Our target is a Roadblock/LAMTOR2 domain-containing protein from an unclassified member of the Nitrososphaerota, and the sequence may cover just one domain. The site combines a highly charged helix near the N-terminus with a neighbouring loop that offers hydrophobic side chains and accessible backbone.

Here is the target: MASKIENLEYVCKKIMDVDPTIRFVGVVNGKGKLIEGGPKQGVKPLVDQKESEMVLMEIALMARLRREHDIHLGPVNFTVSHREKVVLMTFPAGNDTIYVSATKEIDLGKVPFNISQILSSDIKK

And here is our starting antibody Fv: VH: QVQLQESGAEVMKPGASVKISCKATGYNFTKSVMEWMKQRPGGGLEYIGEILPSTGKAYYNEKFKGKATFTADTSSNTAYMQLSSLTSEDSAVYYCARRSRGDEYWGQGTTLTVSS VL: DIELTQSPATLSVTPGDSVSLSCRASQSVYDILHWYQQKSHEPPRLLIKYATDLMSGIPSRFSGSGSGTDFTLSINSVETEDFGMYFCGQDSLHSRTFGGGTKLEIK

Modelled complex:
């Protein structure tokens, strides 16, 4: 039930290297706090710090709400929000959520599944 | 519980190499990043880099590329840092450290003195 | 690399005084900023993680505030055991960096 990822910084570094379109990789705990990660070097944030904090809180809230249906629908593998300026992805990791943002050129047919595969191999026993 | 035990103090001559060890107990050594820090007299802390023991992949602060080399022995749960071509600027206390989801565990420090 | 600038370099106080130590980052580190205490001949000791979260066993007279680029460590009513060095540190994906430290000394 608790997070299964012990080496958060390593996982975030692996995810950042999956594709050049990735802008940000982070780990958001159940209280909406960023506990690991950050932007790719040289990437300018699209929102200020206060708005970034609200996005992180939204991510945590939505993860809790979606988990309510796990008994009947199974756990969420990932979510994608395709916005006009950015693609946002989330990946459950116990009580944490992996948050990834990317540019619109991202291959959504491949990249989210590649990220899920990294997380599956790093959550093992 | 978690303990990081570093090797003892070293006195070395310029131009030599030294290998500092950090033996880890109380956690899964292979799946945790091991970090290395330098602290010179006067107190400043510098991050040297890190290694993931399961893969042997290391990341180095640019300032220490060519100076420091990390290895890890998963059979003995021991991380190593080798410092090459020693100069007086390498005289410092060296720490290994491990972060674990908001906690940090530091070794006791290894004092390196480089003198002619 | 993200530069952390600590001020002041030295604080001379008497026990019972309240003090604030500053750490400023050259770019946002979000909340991933930690405070350490170091006594002579000891490794650094983590006091506060993620800017505000007091570590277990650390007295409540210590508190942290700030986010992004500007952070403060506060000690309410300094005790004799509090004298020593204080560092801030950040651990972003690029590299870990530390401030230059603030020495808290008696008098």
């Amino acid at each position: 039930m608790a997070s299964k990822i012990e080496n958060l910084e390593y996982v975030c570094k692996k995810i950042m290297d999956v594709d050049p379109t990735i802008r940000f990789v982070g780990v958001v705990n159940g209280k909406g706090k960023l506990i690991e990660g950050g932007p790719k070097q040289g990437v300018k944030p699209l929102v200020d710090q206060k708005e970034s904090e609200m996005v992180l809180m939204e991510i945590a809230l939505m993860a809790r709400l979606r988990r309510e249906h796990d008994i009947h629908l199974g756990p969420v593998n990932f979510t994608v929000s395709h916005r006009e300026k950015v693609v946002l992805m989330t990946f459950p990791a116990g009580n944490d959520t992996i948050y990834v943002s990317a540019t619109k050129e991202i291959d959504l047919g491949k990249v989210p599944f590649n990220i899920s595969q990294i997380l599956s191999s790093d959550i093992k026993k | 519980q978690v303990q990081l035990q570093e090797s003892g103090a070293e006195v070395m001559k310029p131009g030599a190499s030294v290998k500092i060890s950090c033996k880890a107990t109380g956690y899964n050594f292979t799946k945790s990043v091991m970090e290395w820090m330098k602290q010179r007299p006067g107190g400043g802390l510098e991050y040297i880099g890190e290694i993931l023991p399961s893969t042997g992949k290391a990341y180095y602060n640019e300032k220490f590329k060519g100076k420091a080399t990390f290895t890890a022995d998963t059979s003995s749960n021991t991380a190593y840092m080798q410092l090459s071509s020693l100069t007086s600027e390498d005289s410092a206390v060296y720490y290994c450290a491990r972060r674990s989801r908001g906690d940090e565990y530091w070794g006791q420090g290894t004092t390196l003195t480089v003198s002619s | 690399d993200i530069e952390l600038t600590q001020s002041p370099a030295t604080l001379s106080v008497t026990p019972g005084d309240s003090v604030s130590l500053s750490c400023r980052a050259s770019q946002s580190v979000y909340d991933i900023l930690h405070w350490y205490q170091q006594k002579s001949h000891e490794p650094p000791r983590l006091l506060i993680k993620y800017a505000t979260d007091l570590m277990s066993g650390i007295p409540s007279r210590f508190s942290g505030s700030g986010s992004g680029t500007d952070f403060t460590l506060s000690i309410n009513s300094v005790e004799t055991e509090d004298f020593g060095m204080y560092f801030c540190g950040q651990d972003s994906l690029h590299s870990r960096t530390f401030g230059g430290g603030t020495k808290l000394e008696i008098k």

Everything here is computed rather than measured, both the structures of the complexes and the effects on binding. Numbering runs sequentially along each chain. Antibody residues carry the label VH or VL, and unlabelled residues belong to the target. We compare each variant with the parent, the best design so far.

We begin with VH N28D/L52F and VL D53Y, which together are expected to reduce affinity sharply. In the parent, VH Asn28 has no steady partner, VH Leu52 rests on Tyr10, and VL Asp53 forms a salt bridge with Lys33. The variant cannot be placed reliably on the target. Crowding at Tyr10 and losing the charge pair are both plausible causes, but we cannot separate them.

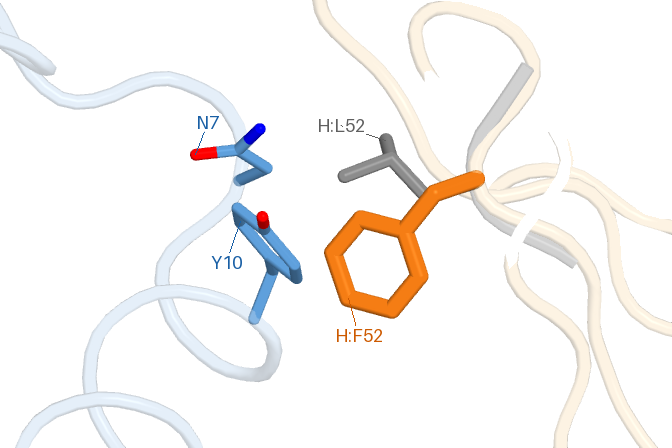
VH L52F laid onto the parent's pose near Asn7 and Tyr10, with the old side chain gray, the new one orange and target residues blue. Each close-up shows one of several predicted models, with close polar atoms joined by dashes; the text goes by what most predictions agree on, which may be fewer bonds.

VL I32N is predicted to be very harmful. The isoleucine lies against Leu34, Ile35 and Glu36 in the target's loop, and with asparagine no convincing complex emerges. A polar amide is probably a poor partner for this largely hydrophobic patch.

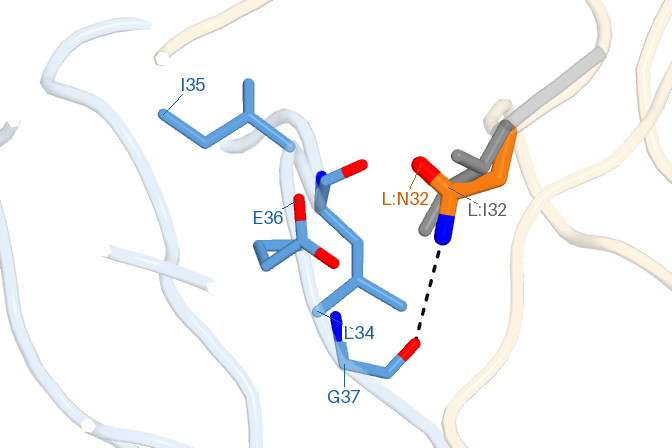
VL I32N beside Leu34, Ile35, Glu36 and Gly37.

Combining VH E50Y/R101M with VL L93H is expected to give a much weaker binder. These substitutions remove the charges that pair VH Glu50 with Lys13 and VH Arg101 with Asp96, and put a polar ring where VL Leu93 meets Cys12, Met16 and Gly37. The resulting pose is uncertain, as is each substitution's share of the loss.

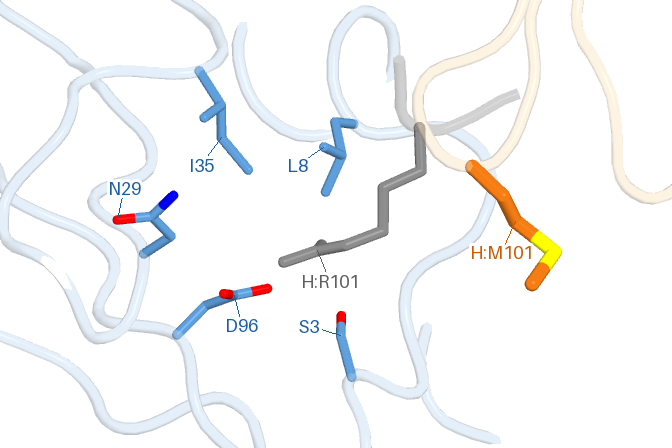
VH R101M laid onto the parent's pose, near Leu8, Ile35 and Asp96.

With VH R99Y, we expect greatly reduced affinity. The arginine forms salt bridges with Glu9 and Glu36, linking the target's helix and loop. The variant has no dependable pose, which suggests that a neutral ring cannot replace a positive charge between these acids.

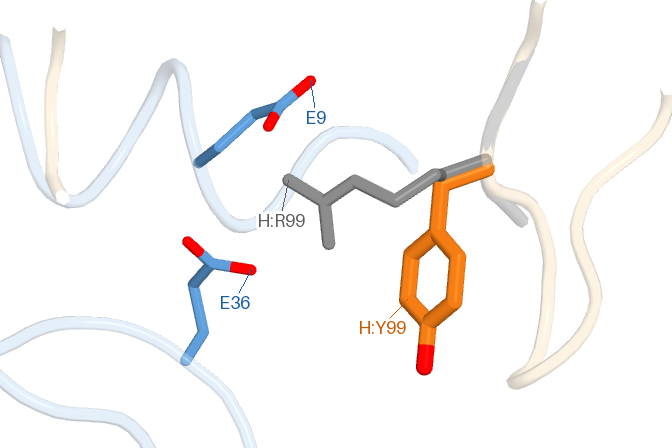
VH R99Y laid onto the parent's pose, beside Glu9 and Glu36.

VL Y50W is expected to enhance affinity greatly, and this variant becomes the parent. Both rings lie against Ile35, and both residues hydrogen-bond to Lys33 and the Ile35 backbone, so the local contacts don't explain the gain. Perhaps the larger indole covers the loop better. Elsewhere, VH Ser32 and VH Ser100 pick up Glu6, while VH Arg99 loses its bridge to Glu36.

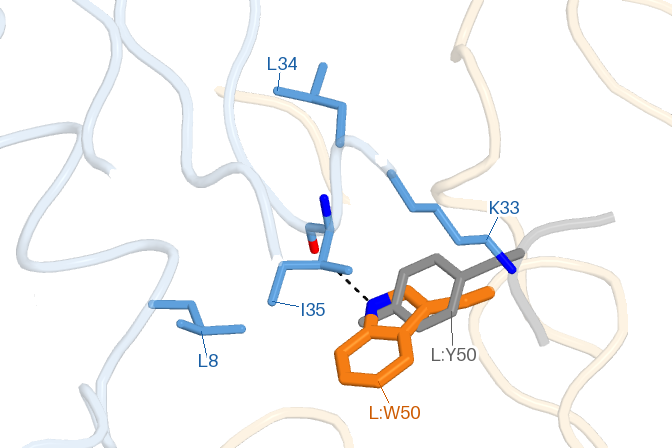
VL Y50W with Leu8, Lys33, Leu34 and Ile35.

Next comes VH K31R, predicted to be strongly harmful. The lysine hydrogen-bonds to Asn7 through its backbone, whereas arginine only grazes that residue. The newly gained Glu6 contacts also disappear. Charge is conserved, so the bulkier end of arginine may be unsettling the fit around the target's N-terminal loop.

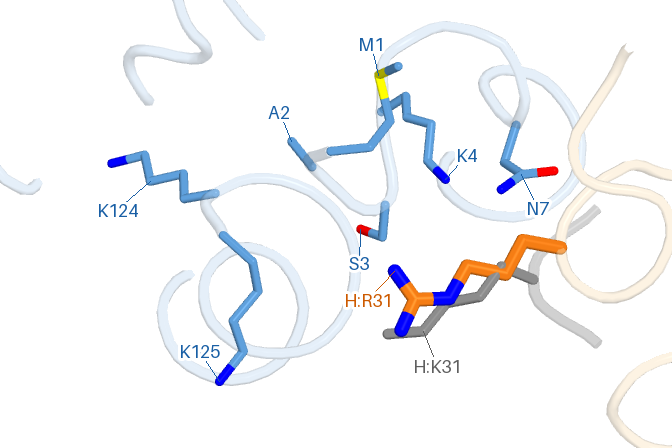
VH K31R near Lys4, Asn7, Lys124 and Lys125.

The VH K57I variant is expected to be a far weaker binder. The parent's lysine lies against Tyr10, and with isoleucine the placement becomes unreliable. A short, branched side chain may lack the reach of lysine, and it offers no charge to complement nearby Asp17.

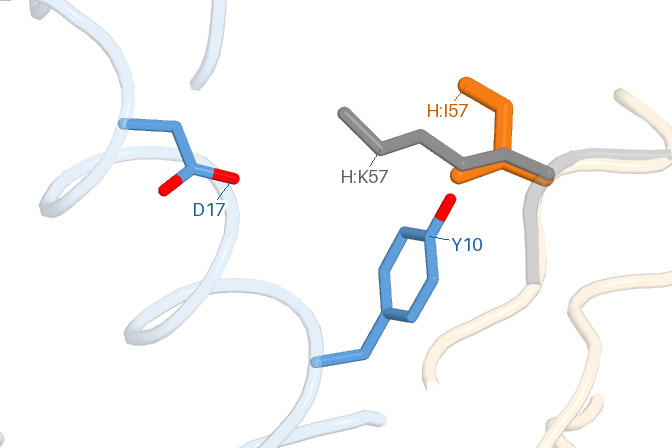
VH K57I laid onto the parent's pose, with Tyr10 and Asp17.

For VH L52N/R101V with VL D91V, the prediction is a steep reduction in affinity. In the parent, VH Leu52 covers Tyr10, while VH Arg101 touches Lys4 and Leu8, bonds to the backbone of Ile5 and Glu6, and pairs with Asp96. Replacing VL Asp91 might ease repulsion from Glu9 and Glu36, but any benefit is apparently outweighed, and no trustworthy pose remains to inspect.

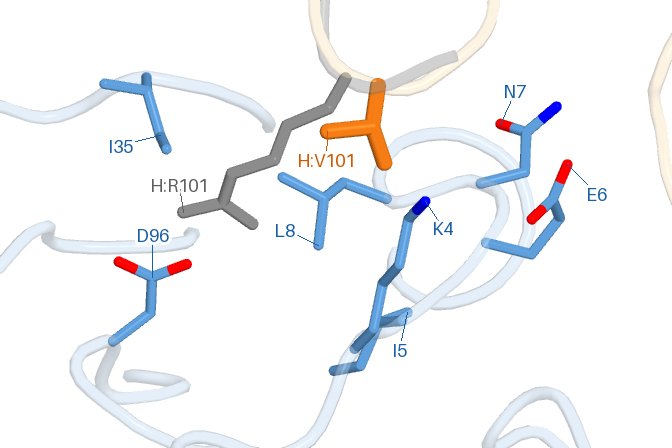
VH R101V among Lys4, Ile5, Glu6, Leu8 and Asp96.

VH S32Y is predicted to be helpful, and we carry it forward. Serine's hydrogen bond to Glu6 gives way to a ring resting against Asn7 and Lys124. Next door, VH Lys31 gains a hydrogen bond to the Ser121 backbone and a salt bridge with Asp122. The larger residue seems to extend the interface toward the target's C-terminus.

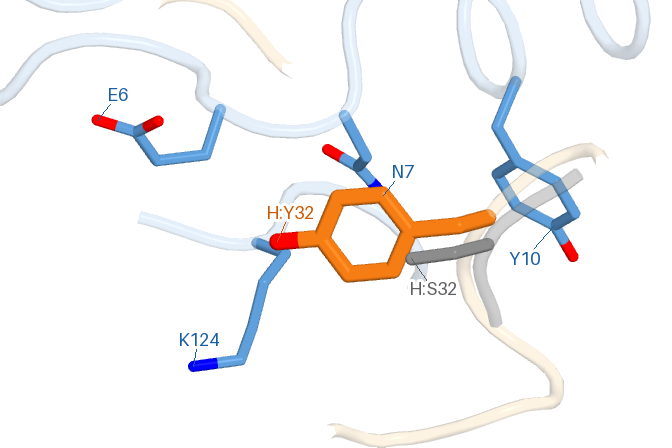
VH S32Y near Glu6, Asn7 and Lys124, with the old binder laid onto the new pose.

We expect VL D31S to reduce affinity. Serine still touches Lys33 but cannot keep aspartate's salt bridge, and new hydrogen bonds to that lysine from VL Trp50 and VL Thr52 apparently don't compensate. VH Lys31 also lets go of Asn7, Ser121 and Asp122, so the cost may not be purely local.

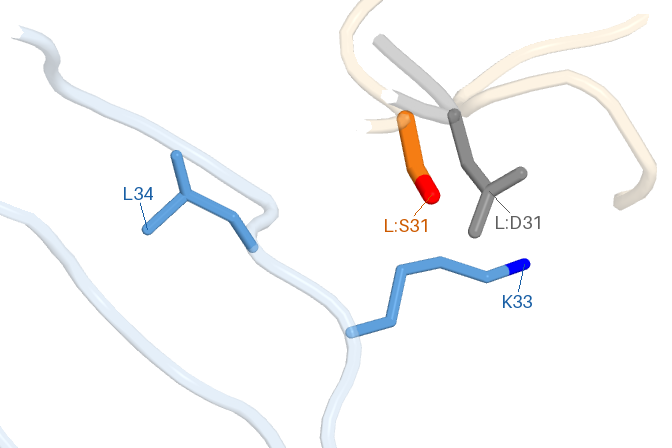
VL D31S beside Lys33 and Leu34.

VH E50I is predicted to be harmless, though no improvement, so the parent stays. Glutamate pairs with Lys13 but sits near the like-charged Glu9; isoleucine instead leans on Glu9 and Tyr10. Relief from repulsion and new packing may offset the lost salt bridges, both here and between VH Lys31 and Asp122.

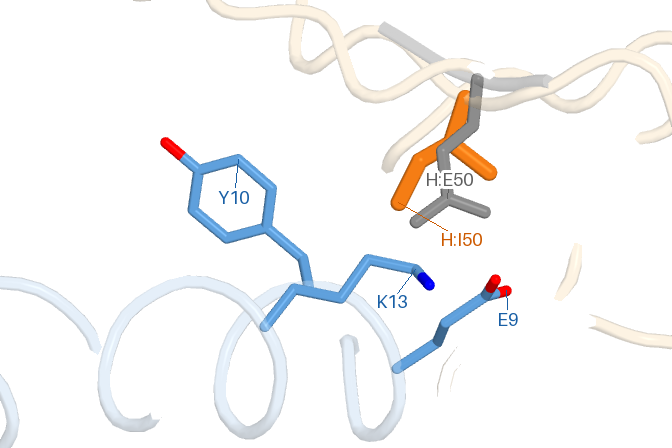
VH E50I near Glu9, Tyr10 and Lys13, with the old binder laid onto the new pose.

Now take VH E50R/R99G with VL S28R, expected to be a much weaker binder. The antibody adopts a different pose. VH Arg50 pairs with Asp48, VH Gly99 hydrogen-bonds to Gln49, and VL Arg28 loses the contact serine made with Gln49. Giving up the bridges to Glu9 and Glu36 is a plausible contributor, although this variant doesn't isolate it.

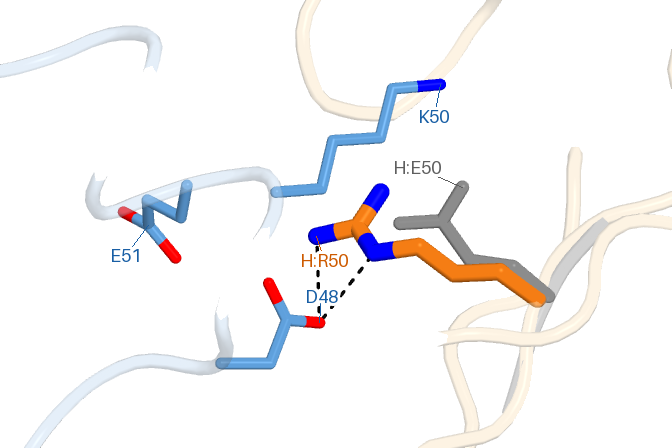
VH E50R near Asp48, Lys50 and Glu51, with the old binder laid onto the new pose.

VH Y59F is predicted to be harmful. Tyrosine lies along Lys13 and hydrogen-bonds to Asp17, while phenylalanine does neither and merely brushes Gln41. VH Leu52 also loses touch with Lys13 and Lys14. The hydroxyl probably helps hold this antibody loop against the helix.

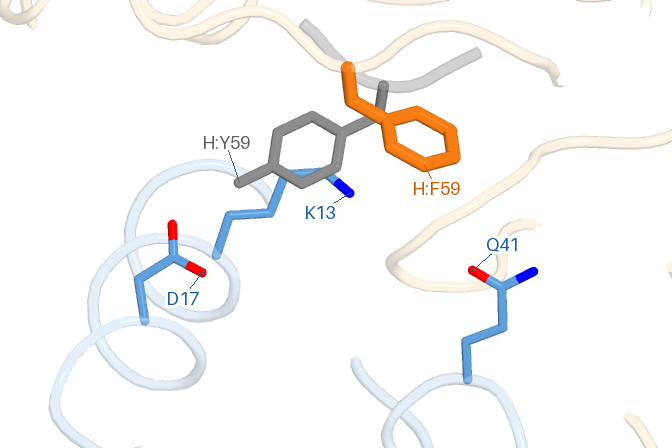
VH Y59F with Lys13, Asp17 and Gln41.

From VL I32L/D91H/L93M we expect a stronger binder, and all three substitutions pass into the parent. VL Leu32 keeps the hydrophobic contact with Leu34 and Ile35. VL His91 only skims Glu36 and Gly37, but removes a negative charge from beside that glutamate. VL Met93 settles against Cys12, Lys13, Met16 and Gly37. Less repulsion and more adaptable packing could both contribute, so the credit belongs to the set.

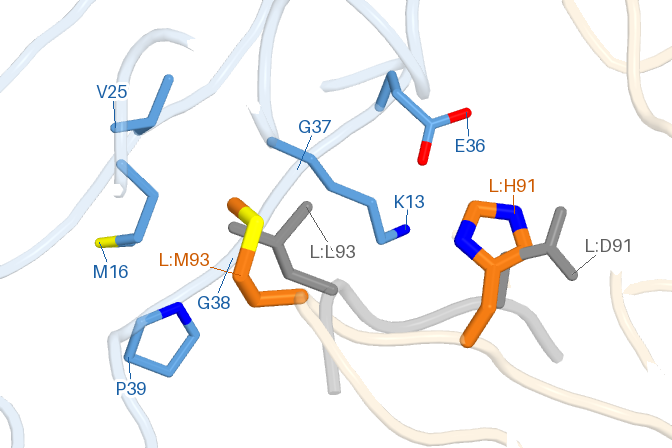
VL D91H/L93M near Lys13, Met16, Glu36 and Gly37.

VL S28G/L32V/W50Y is expected to leave affinity about unchanged, and we keep the parent. VL Gly28 grazes Gln49 as serine does, VL Val32 scarcely reaches Leu34, and VL Tyr50 holds Ile35 but loses the hydrogen bond to Lys33. Given tryptophan's earlier advantage, this is surprising. New contacts from VL Tyr30 to Gln49 and Ser52 may compensate, or tryptophan's value may depend on its neighbours.

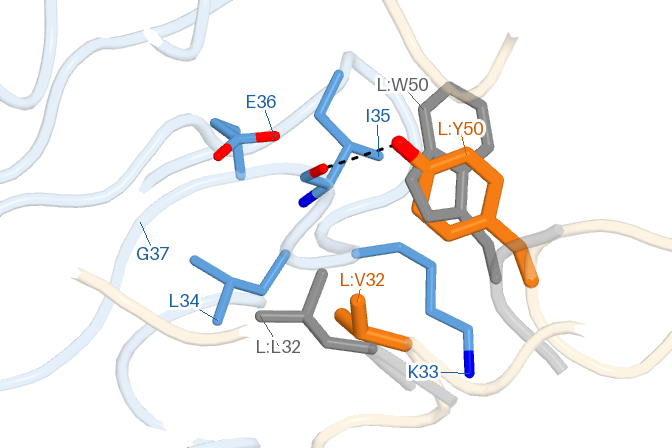
VL L32V/W50Y beside Lys33, Leu34 and Ile35.

With VH Y32L, predicted affinity is reduced. Leucine touches Glu6 and Asn7 just as tyrosine does in this parent, so the direct contacts offer no explanation. However, VH Lys31 loses Asp122, and VH Val33 loses Glu9 and Tyr10, suggesting that the ring helps position the residues on either side.

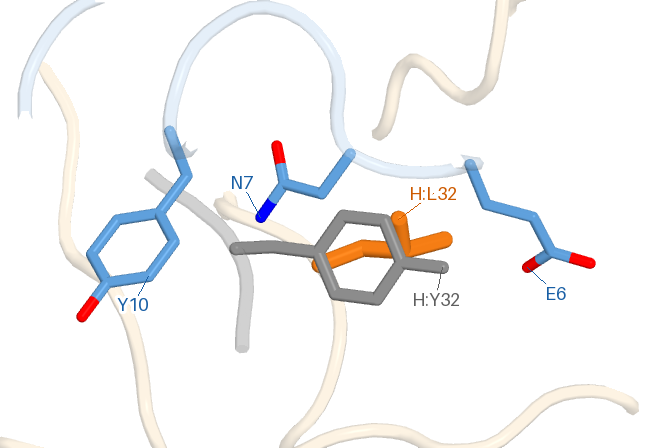
VH Y32L with Glu6, Asn7 and Tyr10.

VL L32F is expected to make a weaker binder. The ring retains Leu34 and Ile35 and also reaches Glu36, but Lys33 loses its hydrogen bond with VL Thr52 and its salt bridge with VL Asp53. The added bulk may shift the target's loop away from those polar partners.

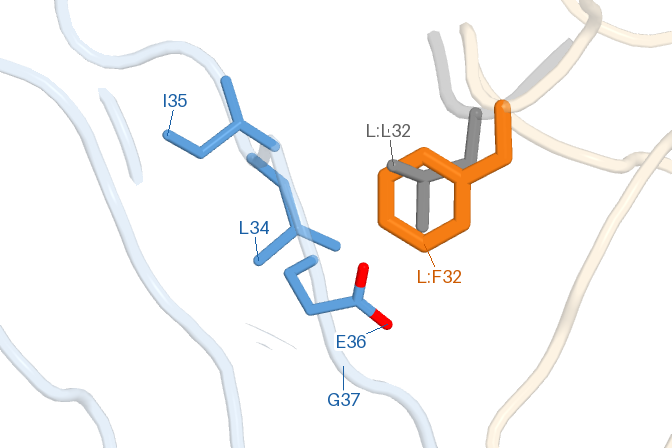
VL L32F beside Leu34, Ile35, Glu36 and Gly37.

The best design overall therefore carries VH S32Y and VL I32L/Y50W/D91H/L93M. Its interface is confidently modelled, and it is expected to be a far stronger binder than the starting antibody.

Here is its sequence: VH: QVQLQESGAEVMKPGASVKISCKATGYNFTKYVMEWMKQRPGGGLEYIGEILPSTGKAYYNEKFKGKATFTADTSSNTAYMQLSSLTSEDSAVYYCARRSRGDEYWGQGTTLTVSS VL: DIELTQSPATLSVTPGDSVSLSCRASQSVYDLLHWYQQKSHEPPRLLIKWATDLMSGIPSRFSGSGSGTDFTLSINSVETEDFGMYFCGQHSMHSRTFGGGTKLEIK

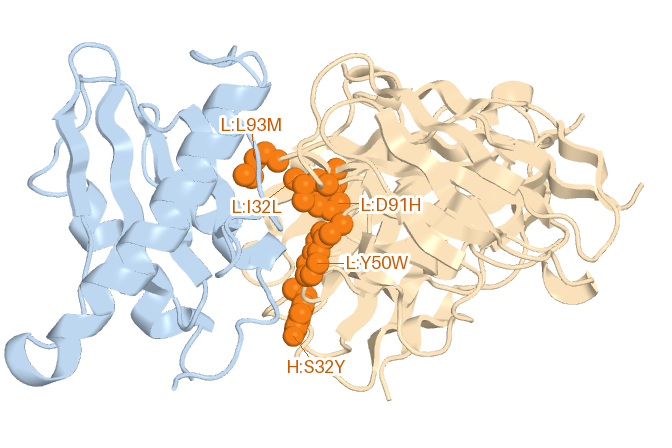
The whole final complex, with the target pale blue, the binder pale orange and side chains that differ from the start as orange spheres.

So what does this target want? Along its loop, the predictions favor an aromatic residue at VL 50 against Ile35, with tryptophan preferred in the only direct comparison, and a medium-sized aliphatic residue at VL 32. They also favor methionine at VL 93 by Met16 and histidine at VL 91 by Glu36, as part of a set with VL Leu32.

Around that packing, they favor complementary polar groups: acids at VL 31 and probably VL 53 beside Lys33, VH Arg99 between Glu9 and Glu36, and VH Lys57 and VH Tyr59 facing Asp17. Near Asn7, the preferred pair is VH Lys31 and VH Tyr32. VH Arg101 looks worth keeping for its hold on the N-terminal loop and Asp96, though it is never changed alone, while VH 50 tolerates isoleucine.

The predictions argue against a polar or bulky residue at VL 32 and against stripping the charge from VH 57 or VH 99. They also advise caution with substitutions that look conservative, such as arginine at VH 31 or phenylalanine at VH 59.